Designing a minibinder against a bacterial DUF1285 protein

How does a small helical protein grip a surface where oily side chains lie among charged ones? Water has to be pushed off the first kind without stranding the second. That was the problem posed by a site on a bacterial DUF1285 domain-containing protein. Every structure and outcome here was computed, and none was confirmed by experiment.

The target sequence: MVLTEGHPETAGPLEKLARAAADEKLPPLDAWQPAVQKDMGLRISRDGAWHYLGSPIARPSLVRLLSRVMKREGEDFFLVSPVEKLRIEVEDAPFLAVELECAGESQSQRLVFRTNVDDVVIAGKAHPIWVNEDPISGEPAPYIEVRDGLWALINRSVYYELAERVIPSPNRPGQWGVFSEGCFFELGSVDASDCA

The starting binder, 86 residues long: MEDKVKKELRKRVKKLMKEKGFDDEDFKNGGNKFLKEFKKILNEDIDEGDEEDIELFMEMLRLLIQMSAGFYKEYKEEKKKKKKKK

Modelled complex:
């Protein structure tokens, strides 16, 4: 079966949001050169939780809005306005991918991710998936590009969903990965000698 | 959260926004996407501000007002410059 009703013509709810958001304009953060730079006392932990001066911020609308003015400069993260730039601390990734919607099959598959700050992106050329090795545990840590050099750690449950869809890489023997939006993303290796 | 507490929070927010230069007419009718989302928080999330850590909520709201005032000042200055160029 090459195409069915579950293919590109029938985008799911997250895919519709992602495509509508592609035309969305963010504040012109790069054009602002604020005269004042301060530490904010905001920390984003690896599980996506935001803490201000050690206390968790529990209101998603506040976190979502603050995330819209986040800017990365090298290894540093800031919340930026025209008049001030506030340094924040990020433990691993500034965002966490918490939901996955899959549509289509094989090379027509689209993998749509939603973050804990309600960004919605379709994995593809503009939003690649990659895997790093956790420097402490040595375990794989999967990520997706969200916007402007800001990325999300793919949480464990979403990663399990992603792993159920892996196929052998068409590009490199011994690698396994997933298609999305016409791109193939390698997620890990399997020893080719074991598959003889 | 009690209605009396919601009223007091809204009074404090309104006072702080006025101190930061928000003009009710321009702010009500205009602004970029960030300012529109900020207005939504002011109209909706203050009423939902009945949580364990009200002090943290007020601190975050105060920070958002400070940031939004920066965006709002820029919006007003761009508006003035466009009128002047004509």
């Amino acid at each position: 079966m090459v195409l069915t009703e579950g293919h590109p013509e029938t985008a799911g709810p997250l895919e519709k949001l992602a495509r509508a958001a592609a035309d969305e304009k963010l504040p012109p953060l790069d054009a602002w050169q604020p005269a004042v730079q301060k530490d904010m006392g905001l920390r984003i932990s690896r599980d996506g939780a935001w803490h201000y001066l050690g206390s968790p911020i529990a209101r998603p609308s506040l976190v979502r809005l603050l995330s819209r003015v986040m800017k990365r400069e090298g290894e540093d993260f800031f919340l930026v306005s025209p008049v001030e730039k506030l340094r924040i601390e990020v433990e691993d990734a500034p965002f966490l991918a918490v939901e996955l919607e899959c549509a289509g099959e094989s090379q027509s598959q689209r993998l749509v991710f939603r973050t804990n700050v309600d960004d919605v992106v379709i994995a593809g050329k503009a939003h690649p998936i990659w895997v790093n090795e956790d420097p402490i545990s040595g375990e794989p840590a999967p990520y997706i590009e969200v916007r402007d050099g800001l990325w999300a750690l793919i949480n464990r449950s979403v990663y399990y969903e992603l792993a159920e869809r892996v196929i052998p890489s068409p590009n490199r023997p011994g690698q396994w990965g997933v298609f999305s939006e016409g791109c193939f993303f390698e997620l890990g290796s399997v020893d080719a000698s074991d598959c003889a | 959260m009690e209605d009396k507490v919601k009223k007091e929070l809204r009074k404090r927010v309104k006072k702080l926004m006025k101190e930061k230069g928000f003009d009710d007419e321009d702010f009500k009718n205009g602004g970029n996407k960030f300012l529109k989302e900020f207005k939504k928080i002011l109209n909706e999330d203050i009423d939902e501000g009945d949580e364990e850590d009200i002090e943290l909520f007020m601190e975050m709201l105060r920070l958002l007002i400070q940031m939004s005032a920066g965006f709002y000042k820029e919006y007003k200055e761009e508006k003035k410059k466009k009128k002047k160029k004509k």

Each design was made from the running best, initially this starting binder, and all mutations were on the binder.

The first design changed phenylalanine 34 to methionine and leucine 63 to glutamate. Judged against the running best, it conferred diminished predicted binding. Met34 kept the target's Leu65 and Arg68 but traded Val69 for Pro27. Glu63 gave up the target's Tyr52 for a salt bridge with Lys38, while sitting near the like charge of Glu84. Either mutation could have been responsible.

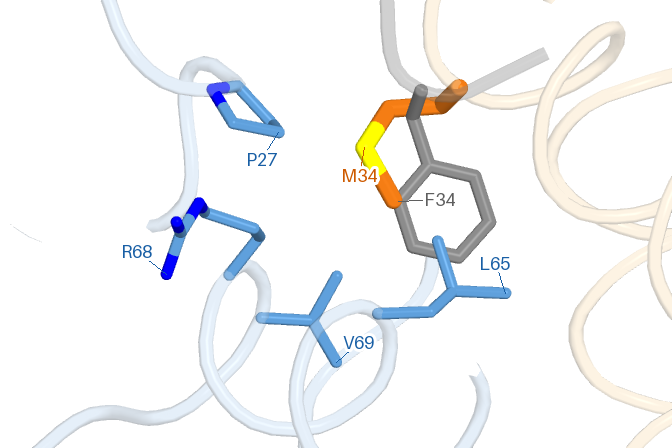
Phenylalanine 34 to methionine beside the target's Leu65, Arg68 and Val69, with the old side chain gray, the new one orange and target residues blue. Each close-up shows one of several predicted models, with close polar atoms joined by dashes; some don't hold up in repeat predictions, and the text doesn't count them.

Against the running best, aspartate 50 to proline with glutamate 59 to serine was predicted to leave binding about the same. Position 50 only grazed the target in either form, and the short Ser59 lost most of the glutamate's contact with the target's Tyr52, which suggested that contact mattered little.

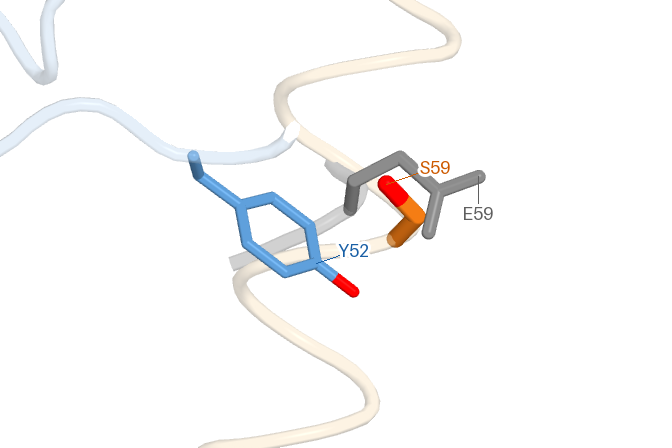
Glutamate 59 to serine beside the target's Tyr52.

With phenylalanine 34 to isoleucine and isoleucine 41 to leucine, predicted affinity decreased sharply. Both original side chains had rested against the target's Leu65. The replacements were still hydrophobic, so shape may have been the problem, but the variant could not be placed reliably enough to tell.

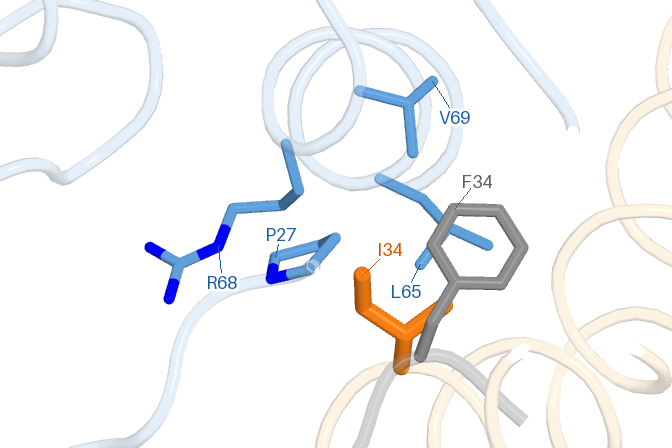
Phenylalanine 34 to isoleucine near the target's Pro27, Leu65, Arg68 and Val69.

Aspartate 45 to proline with leucine 56 to phenylalanine conferred no real change in modelled binding. Pro45 made a backbone hydrogen bond to the target's Arg59, while the binder's Glu44 took over the hydrogen bond to the target's Ser61. Phe56 stayed on the target's Tyr52 and exchanged Ile57 for Ser55. Neither mutation was kept.

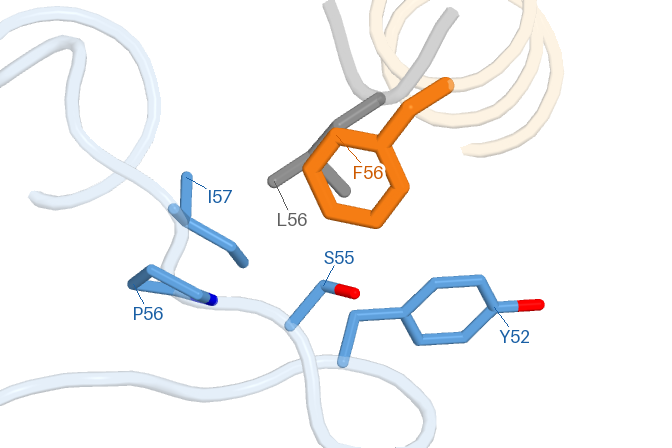
Leucine 56 to phenylalanine beside the target's Tyr52, Ser55 and Ile57.

Leucine 63 to tyrosine with methionine 67 to glutamine was predicted to make a far poorer binder, with no dependable bound structure. Leu63 had touched the target's Tyr52, and Met67 its Val69 and Leu79. A bulky ring or a polar amide may have fitted badly among these neighbours.

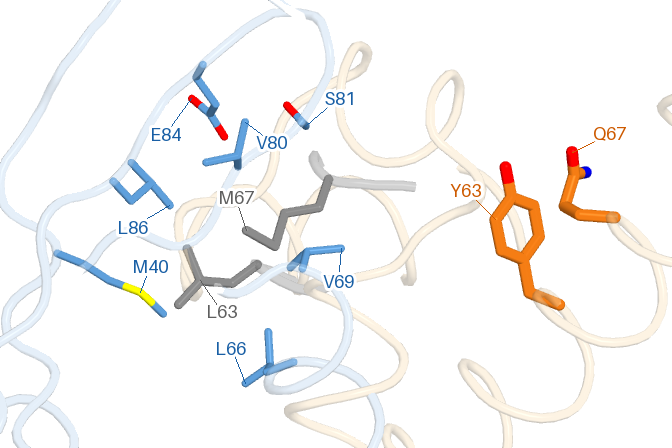
Leucine 63 to tyrosine and methionine 67 to glutamine, overlaid on the earlier pose, near the target's Met40, Leu66 and Val69.

In the design carrying glutamate 51 to aspartate and glutamate 74 to leucine, expected affinity was maintained. Asp51 preserved the salt bridge to the target's Arg59, and Leu74 settled against the target's Trp32. The extra packing brought no evident gain, so the starting binder stayed in place.

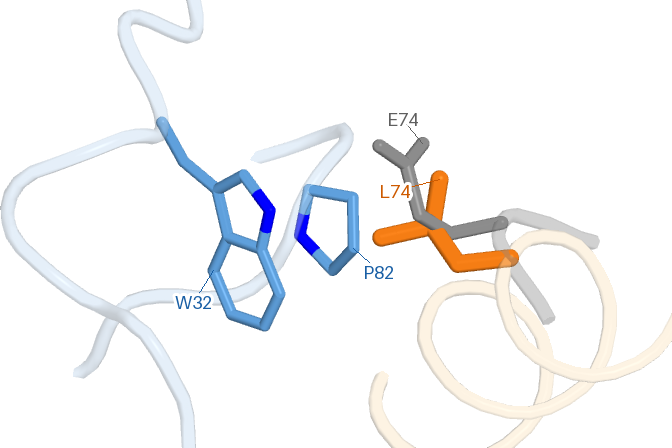
Glutamate 74 to leucine beside the target's Trp32 and Pro82.

Judged against the running best, glutamate 59 to tryptophan with phenylalanine 71 to leucine conferred greatly diminished predicted binding. Glu59 had lain against the target's Tyr52, and Phe71 against its Pro27, Trp32 and Val69. The variant's placement was too uncertain to reveal a cause.

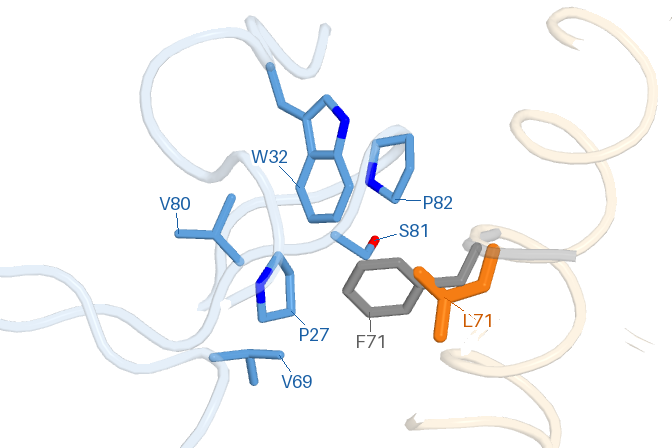
Phenylalanine 71 to leucine, overlaid on the earlier pose, near the target's Pro27, Trp32 and Val69.

Methionine 60 to serine, on its own, was predicted to leave a much poorer binder. Met60 had spanned the target's Tyr52, Ile57 and Leu62, whereas Ser60 reached only its Leu66, and the binder shifted. A small polar side chain probably could not fill this hydrophobic space.

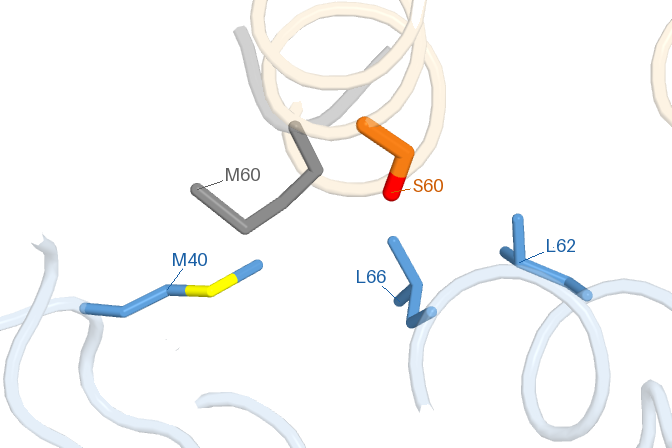
Methionine 60 to serine near the target's Met40, Leu62 and Leu66, with the old binder overlaid on the new pose.

The methionine 67 to valine variant's predicted affinity increased. Valine kept the target's Val69, let go of Leu79 and gained Pro27, Trp32 and Ser81. The binder's Met60 also reached the target's Met40 and Leu66, although the binder's Phe71 left the target's Trp32 and Val69. The compact, branched side chain may have let the helix seat better. This design became the running best.

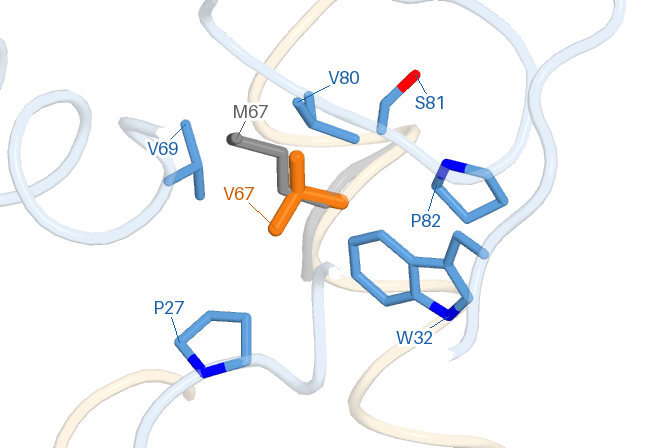
Methionine 67 to valine near the target's Pro27, Trp32, Val69 and Ser81, with the old binder overlaid on the new pose.

Phenylalanine 34 to glutamate with valine 67 to alanine conferred much weaker computed binding. Glu34 formed a salt bridge with the target's Arg68 but lost Val69, Ala67 retained only the target's Trp32, and the binder moved. The new charge pair apparently could not repay the lost packing.

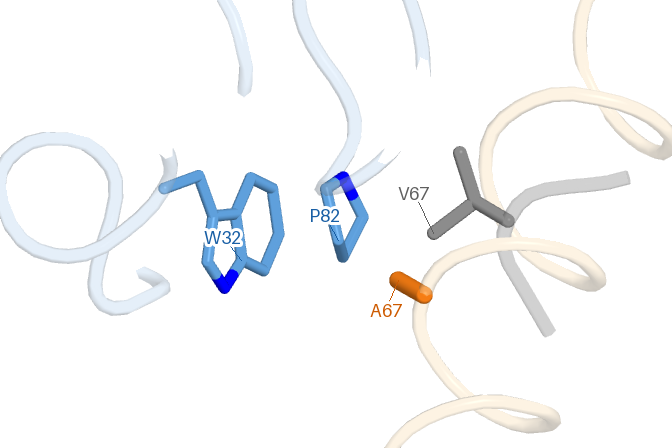
Valine 67 to alanine near the target's Trp32 and Pro82, with the old binder overlaid on the new pose.

Against the running best, phenylalanine 34 to isoleucine with methionine 60 to isoleucine was predicted to give a far poorer binder. Ile34 no longer touched the target's Arg68 and Val69, and Ile60 lost its Met40 and Tyr52. Isoleucine branches close to the backbone and seemed to lack the reach of either original.

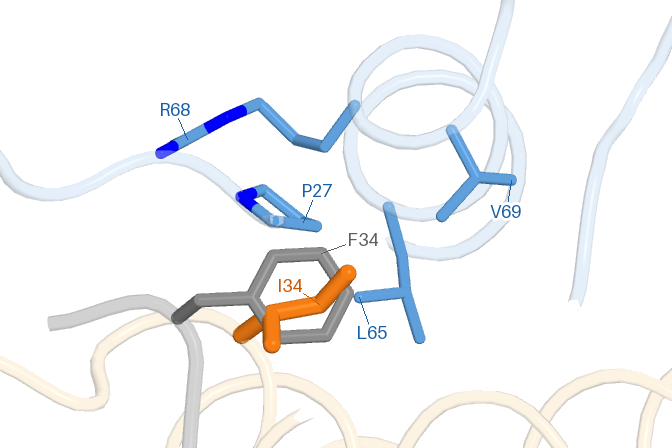
Phenylalanine 34 to isoleucine beside the target's Pro27, Leu65, Arg68 and Val69.

With isoleucine 41 to tyrosine and valine 67 to leucine, modelled affinity fell steeply. Tyr41 exchanged the target's Ser61 for Arg59, while Leu67 held the target's Val69 and Ser81 but lost Pro27 and Trp32. Added bulk at either position may have disturbed the fit.

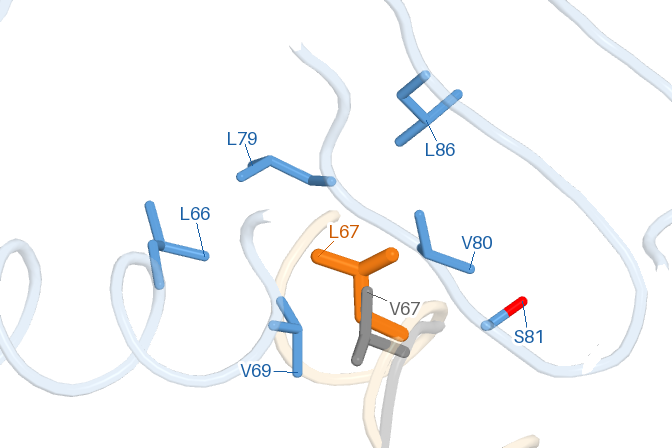
Valine 67 to leucine near the target's Val69, Leu79 and Ser81, with the old binder overlaid on the new pose.

Judged against the running best, leucine 56 to phenylalanine with phenylalanine 71 to valine conferred improved predicted binding. Phe56 kept the target's Tyr52 and Ile57 and entered a hydrophobic pocket lined by Met40, Leu42, Trp50, Leu62 and Leu66. The smaller Val71 retained only the target's Pro27. The same ring at position 56 had missed this pocket earlier, so its fit probably depended on the surrounding sequence, perhaps the binder's Val67 or Val71. Both mutations were carried forward.

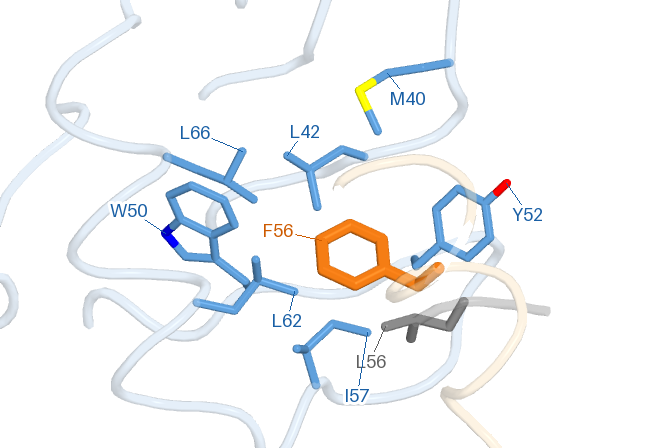
Leucine 56 to phenylalanine among the target's Met40, Leu42, Trp50, Tyr52 and Leu62.

Phenylalanine 38 to leucine with isoleucine 46 to valine was predicted to leave a much poorer binder. Phe38 had leaned on the target's Leu65, and Ile46 had made a backbone hydrogen bond to its Arg59. No trustworthy complex emerged to explain why trimming them cost so much.

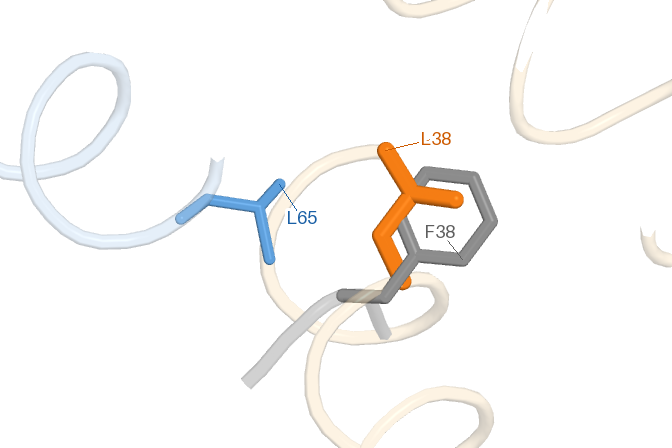
Phenylalanine 38 to leucine near the target's Leu65.

When phenylalanine 38 to leucine came instead with glutamate 78 to arginine, predicted affinity decreased. Leu38 still touched the target's Leu65, but Arg78 turned a salt bridge with the target's Lys25 into a meeting of positive charges. Repulsion plausibly contributed, though the missing ring was common to both Leu38 designs.

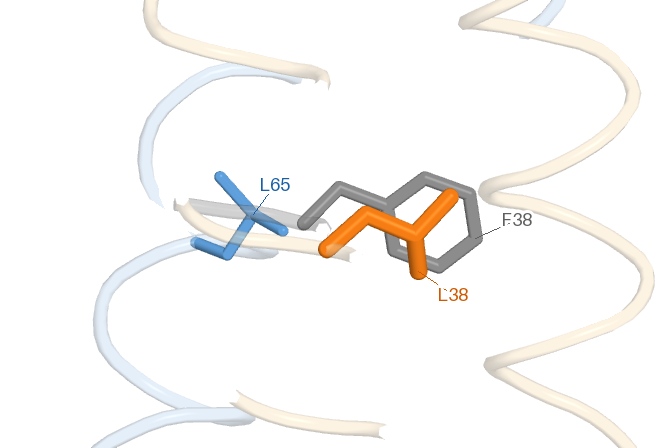
Phenylalanine 38 to leucine alongside the target's Leu65.

Aspartate 53 to glutamate with glycine 70 to tyrosine conferred improved modelled binding. Glu53 gave up a salt bridge to the target's Arg59 and a hydrogen bond to its Ala58 backbone, resting instead on its Ile57. The binder's Glu44 now paired with that arginine. Where glycine had scarcely met the target, Tyr70 lay against the target's Pro28, Trp32 and Pro82. Aromatic rings pack well on proline and tryptophan, a plausible source of the gain, though neither mutation was tried alone. Both were kept.

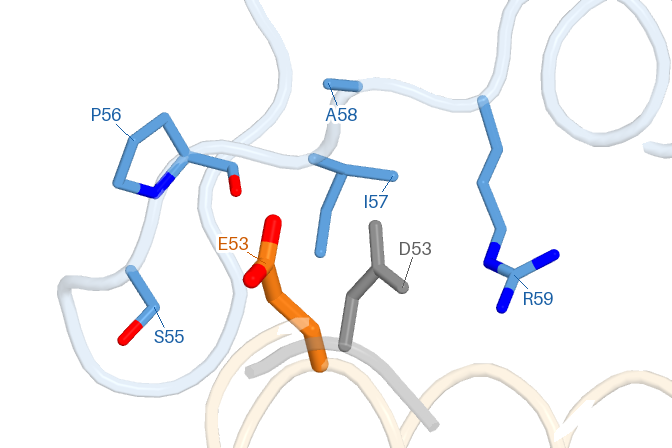
Aspartate 53 to glutamate near the target's Ile57, Ala58 and Arg59.

That design was the best overall, predicted to bind far better than the start and with a confidently modelled interface. It carried five new residues: Glu53, Phe56, Val67, Tyr70 and Val71.

The final sequence: MEDKVKKELRKRVKKLMKEKGFDDEDFKNGGNKFLKEFKKILNEDIDEGDEEEIEFFMEMLRLLIQVSAYVYKEYKEEKKKKKKKK

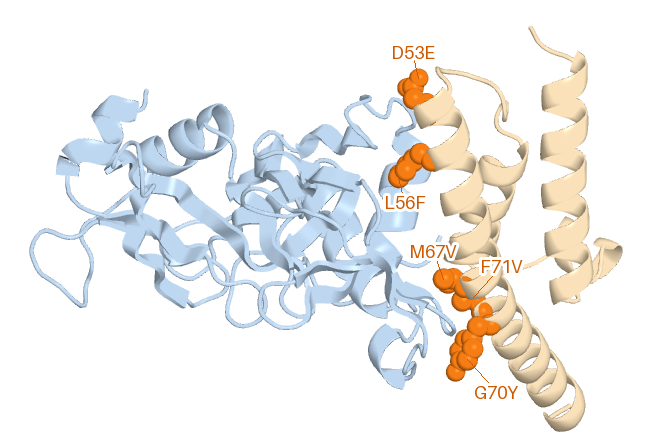
The final complex, with the target pale blue, the binder pale orange and the side chains that differ from the start as orange spheres.

For this target, the predictions favored two binder helices with closely fitted hydrophobic faces. On one, Phe34, Phe38 and Ile41 gathered around the target's Leu65, and every design that replaced any of them fared worse, though always alongside a second mutation. On the other, the preferred set was an aromatic ring at 56 and a long, flexible methionine at 60 for the pocket around the target's Leu62 and Leu66, then a compact valine at 67 and an aromatic ring at 70 for the target's Trp32. The binder's Leu63 covered the target's Leu79 and Leu86, and valine sufficed at 71 in this setting.

At the rim, the favored design paired opposite charges, with the binder's Lys33, Glu44 and Glu78 facing the target's Glu24, Arg59 and Lys25 respectively. The predictions argued against small or polar residues in the hydrophobic centre, against introducing like charges across the interface, and against assuming that one oily side chain can stand in for another.